The target is regulator of G protein signaling 21. The site of interest spans helices and adjoining loops, where acidic and polar side chains lie among aromatic ones.

Target sequence: MPVKSTPTNAMAWSESMDTLLANQAGLDAFRTFLKSEFSEENVEFWLACEDYKKTESAEKIASKAMMIYSEFIQADAPKEINIDFSTRDLISRNISQPTLKCFDEAQRLIYSLMAKDSFPRFLKSEAYKKLVNSQQDGNHKRWLPFL

Starting antibody Fv: VH: EVQLQQSGPELVKPGASVKMSCKASGYIFTKYNIHWVKQKPGQGLEWIGYIPPKYDSAKYNEKFKGKATLTSDKSSSTAYMELSSLTSEDSAVYYCARLRLNGYWGQGTLVTVSA VL: DIVMTQSPATLSVTPGDRVSLSCRASQSVPNYLHWYRQKSHESPRLLIKYASTLASGIPSRFSGSGSGSDFTLSINSVEPEDVGVYYCQNNFPAPFTFGSGTKLEIK

Predicted starting complex, target first:
Amino acid sequence: MPVKSTPTNAMAWSESMDTLLANQAGLDAFRTFLKSEFSEENVEFWLACEDYKKTESAEKIASKAMMIYSEFIQADAPKEINIDFSTRDLISRNISQPTLKCFDEAQRLIYSLMAKDSFPRFLKSEAYKKLVNSQQDGNHKRWLPFL
Amino acid sequence: EVQLQQSGPELVKPGASVKMSCKASGYIFTKYNIHWVKQKPGQGLEWIGYIPPKYDSAKYNEKFKGKATLTSDKSSSTAYMELSSLTSEDSAVYYCARLRLNGYWGQGTLVTVSA
Amino acid sequence: DIVMTQSPATLSVTPGDRVSLSCRASQSVPNYLHWYRQKSHESPRLLIKYASTLASGIPSRFSGSGSGSDFTLSINSVEPEDVGVYYCQNNFPAPFTFGSGTKLEIK
Repeated sequence: MPVKSTPTNAMAWSESMDTLLANQAGLDAFRTFLKSEFSEENVEFWLACEDYKKTESAEKIASKAMMIYSEFIQADAPKEINIDFSTRDLISRNISQPTLKCFDEAQRLIYSLMAKDSFPRFLKSEAYKKLVNSQQDGNHKRWLPFL
Repeated sequence: EVQLQQSGPELVKPGASVKMSCKASGYIFTKYNIHWVKQKPGQGLEWIGYIPPKYDSAKYNEKFKGKATLTSDKSSSTAYMELSSLTSEDSAVYYCARLRLNGYWGQGTLVTVSA
Repeated sequence: DIVMTQSPATLSVTPGDRVSLSCRASQSVPNYLHWYRQKSHESPRLLIKYASTLASGIPSRFSGSGSGSDFTLSINSVEPEDVGVYYCQNNFPAPFTFGSGTKLEIK
């Protein structure tokens, strides 16, 4: 499948937070930025959910679900994410018999929160500027959306 | 040392509102939620809700929706609770608390609603 | 909402006694249950977290046990400073409901 090869840097990142999150250097820079704003739990939760959905063992599904719940979802959790009460309550009622989909709505909400709030600020941040500079190697540069 | 210092007692008339404060010190305010708890004289504890200072997006016990409003101010490390449409049933001591880890409680704010 | 039922309502004891305070949840709350003590004219103080973990600075005479819906706080040798009201609290789903309390008195 052909891929768009050269959109502008700001446009490509603003249209594809997925591309940032799939690139280790981009992810590291974004995580560092979120730490400076005391909101790194958002990307950590998102990543934990991605790992969770790859779980093949029913036993590991239950244990990983409880770990995600106790770290991010339970009211007053150490890395509590900002989701509405009804979403939190639904997860709480289902956590004793979790499915691979049990965090999907919360993950979607947190992704949307990052895309609307933190990500635009990241694109204007020193962390992003350093990321862009570290990826430059003269005049032959391929584009940043593929970081 | 972690401290939660609450505002002083309030004597108020039925139908009025009151706003009390809870000033936090000794830790990074945005890392912990502030919970609010009601205790009527000689009675048990009722959980009102909590506010995450980082998000300023309060979560409430359904019983207290419309009665209590929780807010916070990151710049002063202070959490607030406002009680509206006061009745004698609102006469109580109100605690703020940081419950996670070691459970730190303020000294309480006495609210007396008197005709 | 999960209702937390505590018994007995009042417990009168002699210093040195071993006592047990009961807390029952109306629904399962695995180990997300905490115990507090409130002395007269003081704020509550955390004693036990997650059903059985002793909070920092709490004497080893206190212990907690149970899981699911039935929980026990034990004091293996009551001291005079243990007078107060003991509350259990559900912390699994919100709202974080407290039990009605057990008042511990010295005879």

Binder residues carry the prefix H: (heavy chain) or L: (light chain), while target residues have none. Numbering runs sequentially along each chain. Every structure and outcome here is a computer prediction, not a measurement.

## Round 1: H:Tyr55Lys

The first mutation replaces an aromatic ring in CDR-H2 with a positive charge. The starting design cannot be placed reliably on the target, so the tyrosine's contacts are unknown.

H:Tyr55Lys is likely a setback for predicted binding. The variant cannot be placed either, leaving no contacts to explain the result. The starting sequence remains the working design.

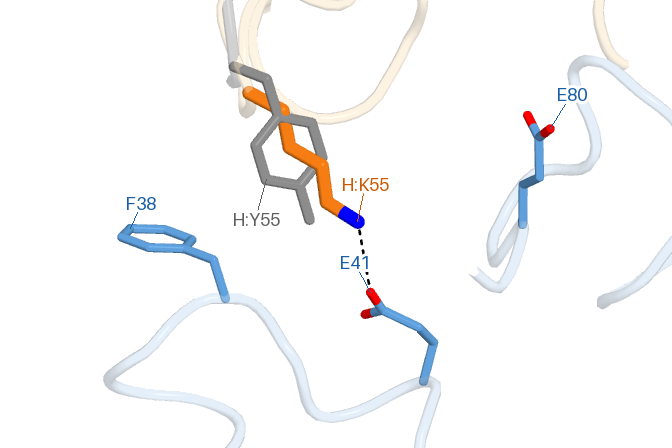
H:Tyr55Lys near Phe38, Glu41 and Glu80, with the old binder overlaid on the new pose (old side chain gray, new one orange, target residues blue). These views use one predicted model apiece and draw its polar contacts as dashes; the text goes by what most predictions agree on, which may be fewer bonds.

## Round 2: L:Phe96Trp

This mutation enlarges an aromatic residue in CDR-L3 whose contacts are likewise unknown.

The prediction for L:Phe96Trp on the target: probable improvement. The binder now takes a defined position, with tryptophan against Ala75 and Asp76. Its broader ring may supply packing surface that phenylalanine lacks. The mutation is kept.

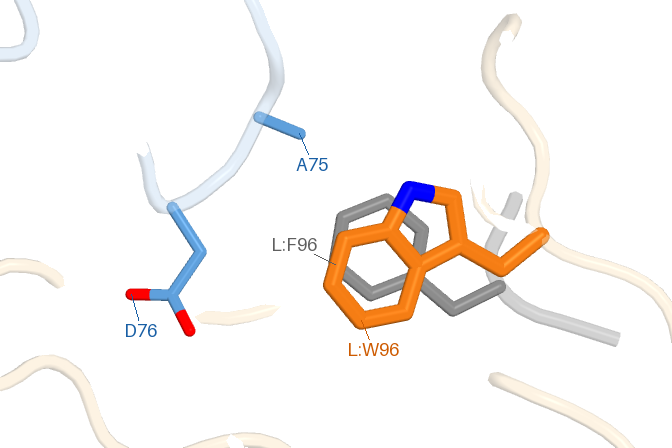
L:Phe96Trp with Ala75 and Asp76.

## Round 3: H:Leu99Asp

H:Leu99, in CDR-H3, only grazes Asp76.

If H:Leu99Asp is engineered into this binder, the target is expected to find it a far looser partner. No reliable pose remains, plausibly because the new carboxylate repels Asp76. Leucine stays.

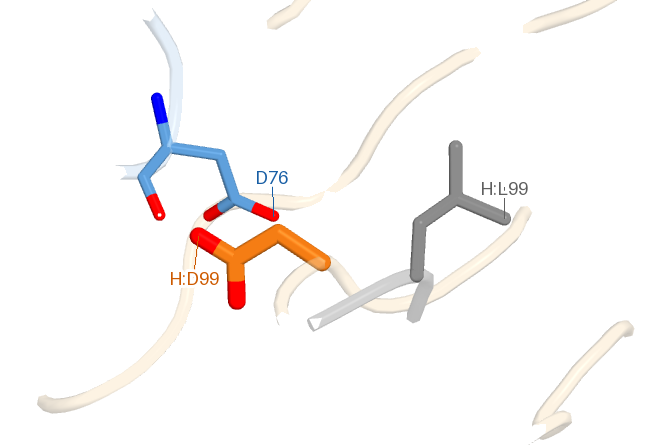
H:Leu99Asp near Asp76, with the variant overlaid on the earlier pose.

## Round 4: L:Trp96Met

Flexible methionine replaces the tryptophan resting on Ala75 and Asp76.

Think of L:Trp96Met as a large downgrade to predicted binding. The binder loses its defined placement, suggesting that hydrophobicity alone cannot substitute for a broad, rigid ring. Tryptophan stays.

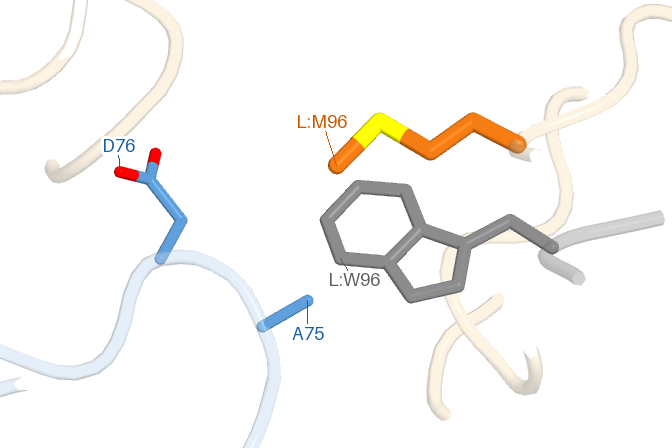
L:Trp96Met with Ala75 and Asp76.

## Round 5: H:Ser57Val and L:Tyr32Arg

H:Ser57 in CDR-H2 brushes Asn82, while L:Tyr32 in CDR-L1 lies against Met66 and Gln74.

According to the structural model, the pair decreases binding. Valine finds no consistent partner, and arginine only skims Ser70 and Gln74. The binder shifts, and the L:Phe92 backbone loses its hydrogen bond to Tyr69. Lost aromatic packing may contribute, but neither mutation can be blamed alone. Both are dropped.

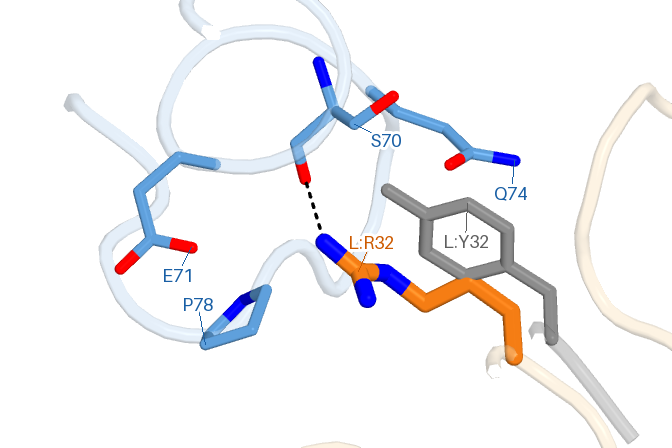
L:Tyr32Arg near Ser70, Glu71, Gln74 and Pro78, with the old binder overlaid on the new pose.

## Round 6: H:Asn33Leu

H:Asn33 in CDR-H1 sits against Asp76 and hydrogen-bonds to both it and Glu80.

H:Asn33Leu is likely a major setback for predicted binding, and no dependable pose emerges. Leucine is similar in size but cannot donate side-chain hydrogen bonds, so it probably leaves the carboxylates unsatisfied. Asparagine stays.

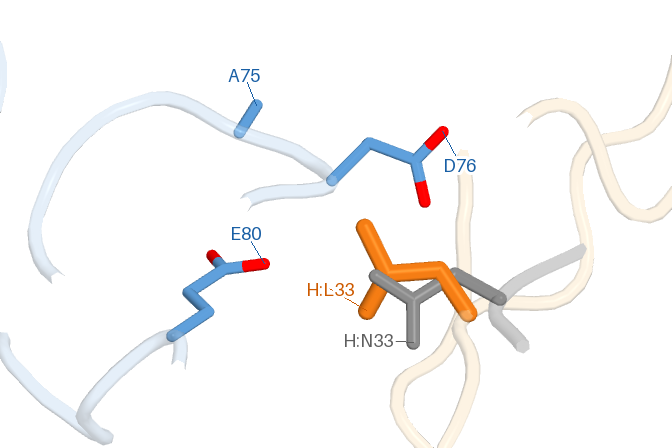
H:Asn33Leu with Ala75, Asp76 and Glu80.

## Round 7: L:Pro93Phe

L:Pro93 in CDR-L3 makes only glancing contact with Tyr69 and Ser92.

The forecast for L:Pro93Phe on the target: probable improvement. Phenylalanine settles against Ser92, presumably reaching helical surface that the compact proline cannot cover. It joins the working design.

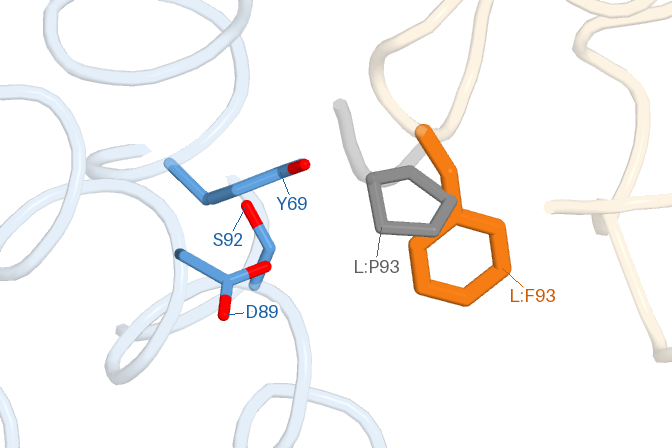
L:Pro93Phe with Tyr69, Asp89 and Ser92.

## Round 8: H:Arg100Tyr and L:Asn91Gly

H:Arg100 in CDR-H3 lies along Asp76 and Pro78 and hydrogen-bonds to the Asp76 backbone. L:Asn91 in CDR-L3 bonds to Gln74 through its own backbone.

With both mutations engineered in, the target is expected to find the binder an essentially unchanged partner. Tyrosine hydrogen-bonds to Gln74 and the Ala75 backbone, while glycine preserves the backbone bond. Heavy-chain packing develops around Phe85, but some is lost at Glu80 and Met66. The gains and losses may cancel, and neither mutation is kept.

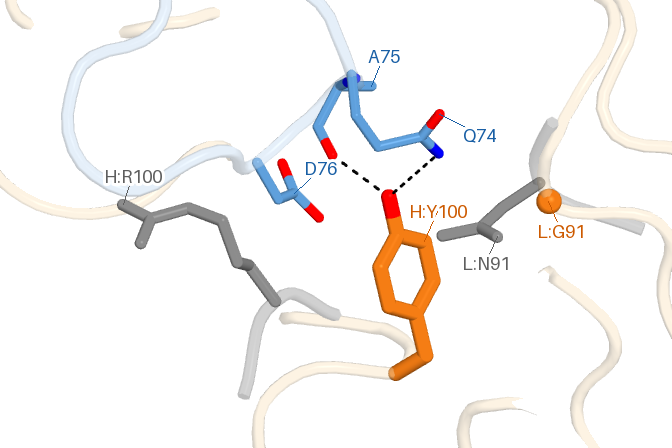
H:Arg100Tyr and L:Asn91Gly near Gln74, Ala75 and Asp76, with the old binder overlaid on the new pose.

## Round 9: H:Lys54Leu

H:Lys54 in CDR-H2 forms a salt bridge with Glu41, leans on Phe38 and hydrogen-bonds to that residue's backbone.

Think of H:Lys54Leu as a downgrade to modelled binding. Leucine meets Asn82 instead, and the binder shifts. H:Lys31 takes over the bonds to Glu41 and Phe38, but H:Tyr50 loses its hold on Glu80. Replacing the salt bridge thus seems to cost contacts elsewhere. Lysine stays.

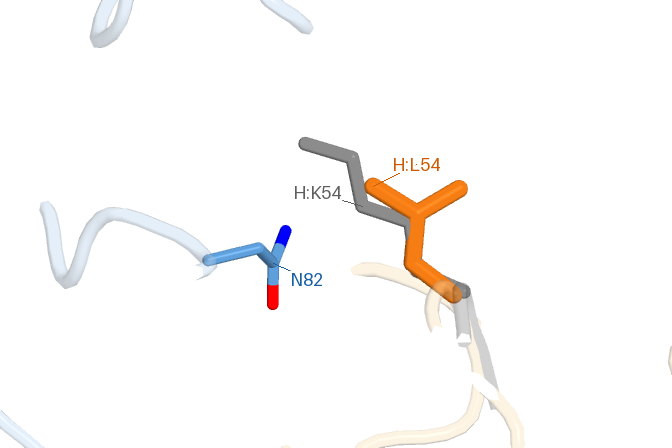
H:Lys54Leu near Asn82, with the old binder overlaid on the new pose.

## Round 10: L:Trp96Phe

The tryptophan on Ala75 and Asp76 reverts to the original residue, now with L:Phe93 present.

According to the structural model, L:Trp96Phe decreases binding. The smaller ring keeps Ala75 but loses Asp76, and packing by H:Asn33 and L:Phe92 also recedes. Tryptophan appears to help seat other residues, and it stays.

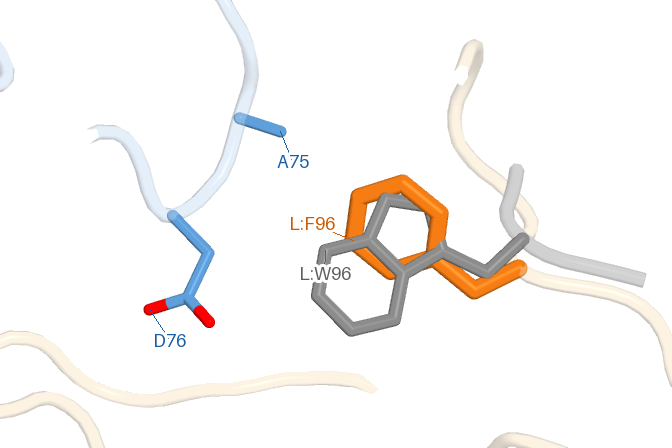
L:Trp96Phe with Ala75 and Asp76.

## Round 11: H:Arg100Gln

This time the arginine beside Asp76 and Pro78 changes alone, to a neutral amide.

H:Arg100Gln is likely a wash for predicted binding. Glutamine still rests on Asp76, without the backbone bond or the Pro78 contact, and packing elsewhere moves toward Phe38 and Phe85. As in round 8, the positive charge seems dispensable. The working design is unchanged.

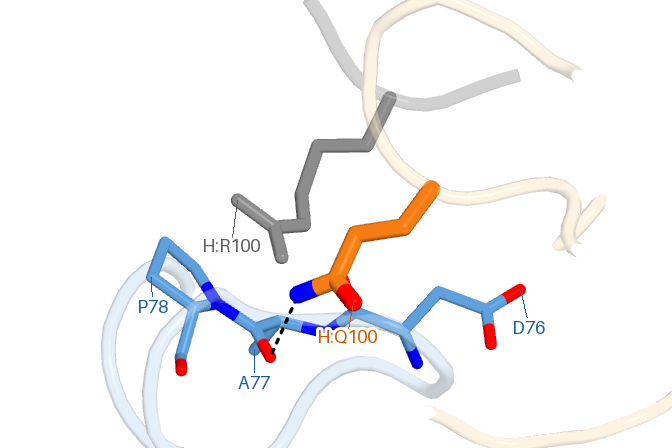
H:Arg100Gln with Asp76, Ala77 and Pro78.

## Round 12: H:Thr30Ile and H:Tyr55Asn

H:Thr30 in CDR-H1 has no persistent target contact. H:Tyr55 hydrogen-bonds to Glu41 and lies against Asn82.

The prediction for this pair on the target: probable improvement. Isoleucine meets Phe38, while asparagine just brushes Asn82. The binder shifts, bringing H:Trp47 and H:Lys59 onto Phe85 and letting H:Ser57 hydrogen-bond to Asn82, at the expense of some contacts with Ala75, Asp76 and the Phe38 backbone. Better coverage of the phenylalanines may explain the gain, though neither mutation can be credited alone. Both are carried forward.

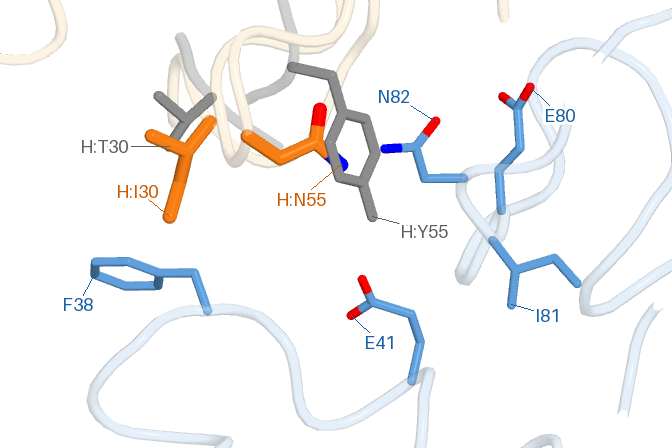
H:Tyr55Asn and H:Thr30Ile with Phe38, Glu41, Glu80, Ile81 and Asn82.

## Round 13: H:Asn55Lys

Lysine replaces the new asparagine, which lightly touches Asn82.

If H:Asn55Lys is engineered in, the target is expected to find the binder a looser partner. Lysine gains a salt bridge with Glu41, yet H:Asn33 loses its bond to Glu80, H:Trp47 leaves Phe85 and L:Tyr32 leaves Tyr69. An attractive charge pair apparently fails to repay those losses. Asparagine stays.

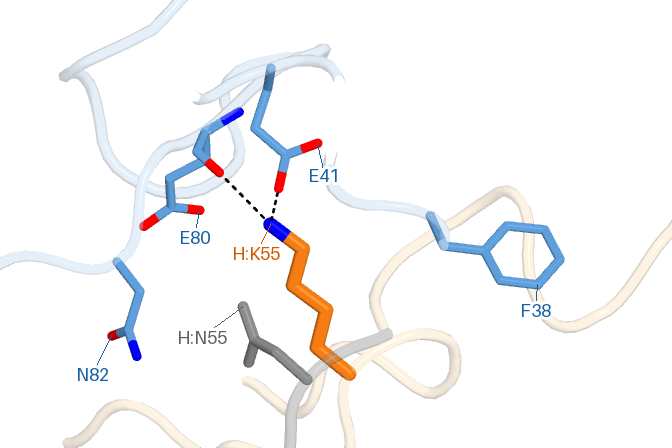
H:Asn55Lys with Phe38, Glu41, Glu80 and Asn82.

## Round 14: H:Asn33Arg

A positive side chain replaces the asparagine that hydrogen-bonds to Asp76 and Glu80.

Think of H:Asn33Arg as a severe downgrade to computed binding. The binder can no longer be placed with confidence. Despite its complementary charge, arginine is probably too long for the space that the short amide occupies. It is discarded.

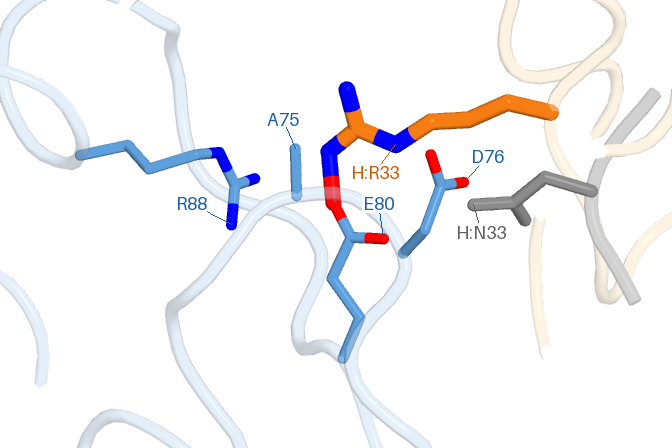
H:Asn33Arg with Ala75, Asp76, Glu80 and Arg88.

## Round 15: H:Tyr50Asn

H:Tyr50 in CDR-H2 hydrogen-bonds to Glu80.

According to the structural model, H:Tyr50Asn greatly decreases binding, leaving no trustworthy pose. Asparagine can donate hydrogen bonds too, but it probably lacks the reach and supporting bulk of the ring. Tyrosine stays.

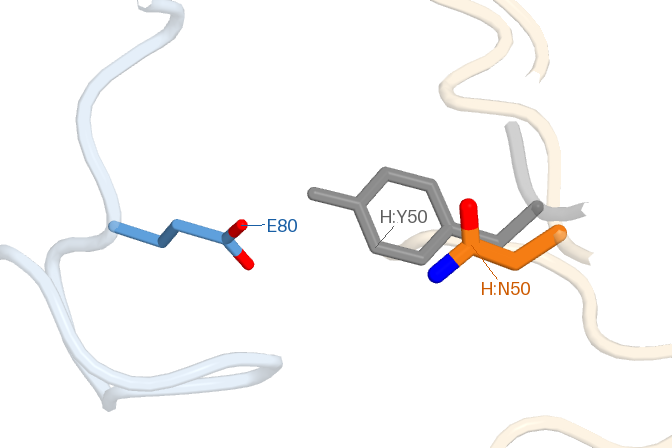
H:Tyr50Asn with Glu80.

## Round 16: H:Pro52Gln

H:Pro52 in CDR-H2 makes no lasting contact with the target.

H:Pro52Gln is likely a major setback for predicted binding. Glutamine reaches Phe85, but the binder moves. Although CDR-H1 gains contacts with Phe38 and Glu41, H:Trp47 leaves Phe85, and the bonds from H:Tyr50 to Glu80 and H:Ser57 to Asn82 break. Proline may hold the loop in shape for its neighbors, and it stays.

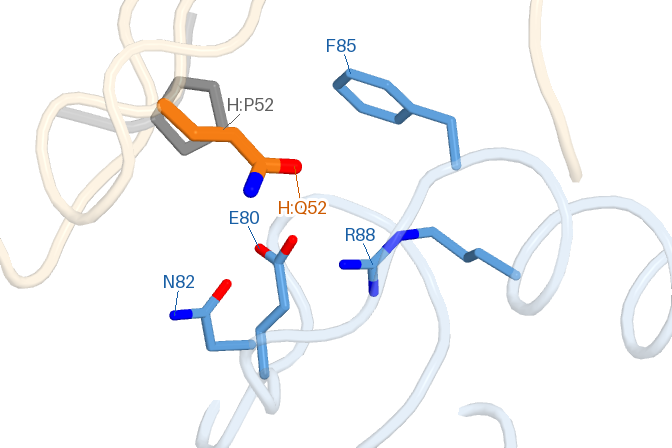
H:Pro52Gln near Glu80, Asn82, Phe85 and Arg88, with the old binder overlaid on the new pose.

## What the predictions favor

The best design is the one from round 12, carrying H:Thr30Ile, H:Tyr55Asn, L:Pro93Phe and L:Phe96Trp. It is predicted to bind far better than the start, with a confidently modelled interface.

Final sequence: VH: EVQLQQSGPELVKPGASVKMSCKASGYIFIKYNIHWVKQKPGQGLEWIGYIPPKNDSAKYNEKFKGKATLTSDKSSSTAYMELSSLTSEDSAVYYCARLRLNGYWGQGTLVTVSA VL: DIVMTQSPATLSVTPGDRVSLSCRASQSVPNYLHWYRQKSHESPRLLIKYASTLASGIPSRFSGSGSGSDFTLSINSVEPEDVGVYYCQNNFFAPWTFGSGTKLEIK

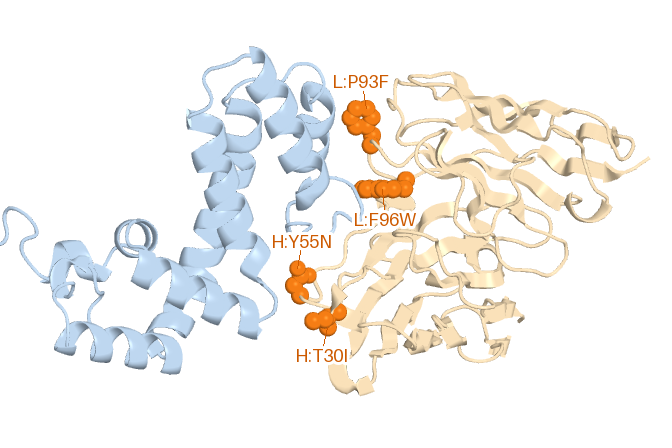
The final complex, with the target pale blue, the binder pale orange and the mutated side chains as orange spheres.

The predictions favor well-fitted hydrogen-bond donors facing the target's acidic loop: H:Asn33 for Asp76 and Glu80, H:Tyr50 for Glu80, and the untested H:His35 for Asp76. They also favor a positive charge at H:Lys54, opposite Glu41.

Around this polar center, they favor broad aromatic and hydrophobic surfaces. In the final complex, L:Trp96 covers Ala75, Phe85 and Arg88, and L:Phe93 lies along Asp89, Ser92 and Arg93. L:Tyr32 meets Tyr69 and Gln74, and H:Ile30 meets Phe38, though both positions are tested only in paired mutations. H:Arg100 appears tolerant of neutral replacements.

The predictions argue against an acid in place of H:Leu99, smaller residues for L:Trp96 or H:Tyr50, a nonpolar or long residue for H:Asn33, and lysine for H:Asn55. They also favor keeping H:Pro52, since a residue can matter without touching the target.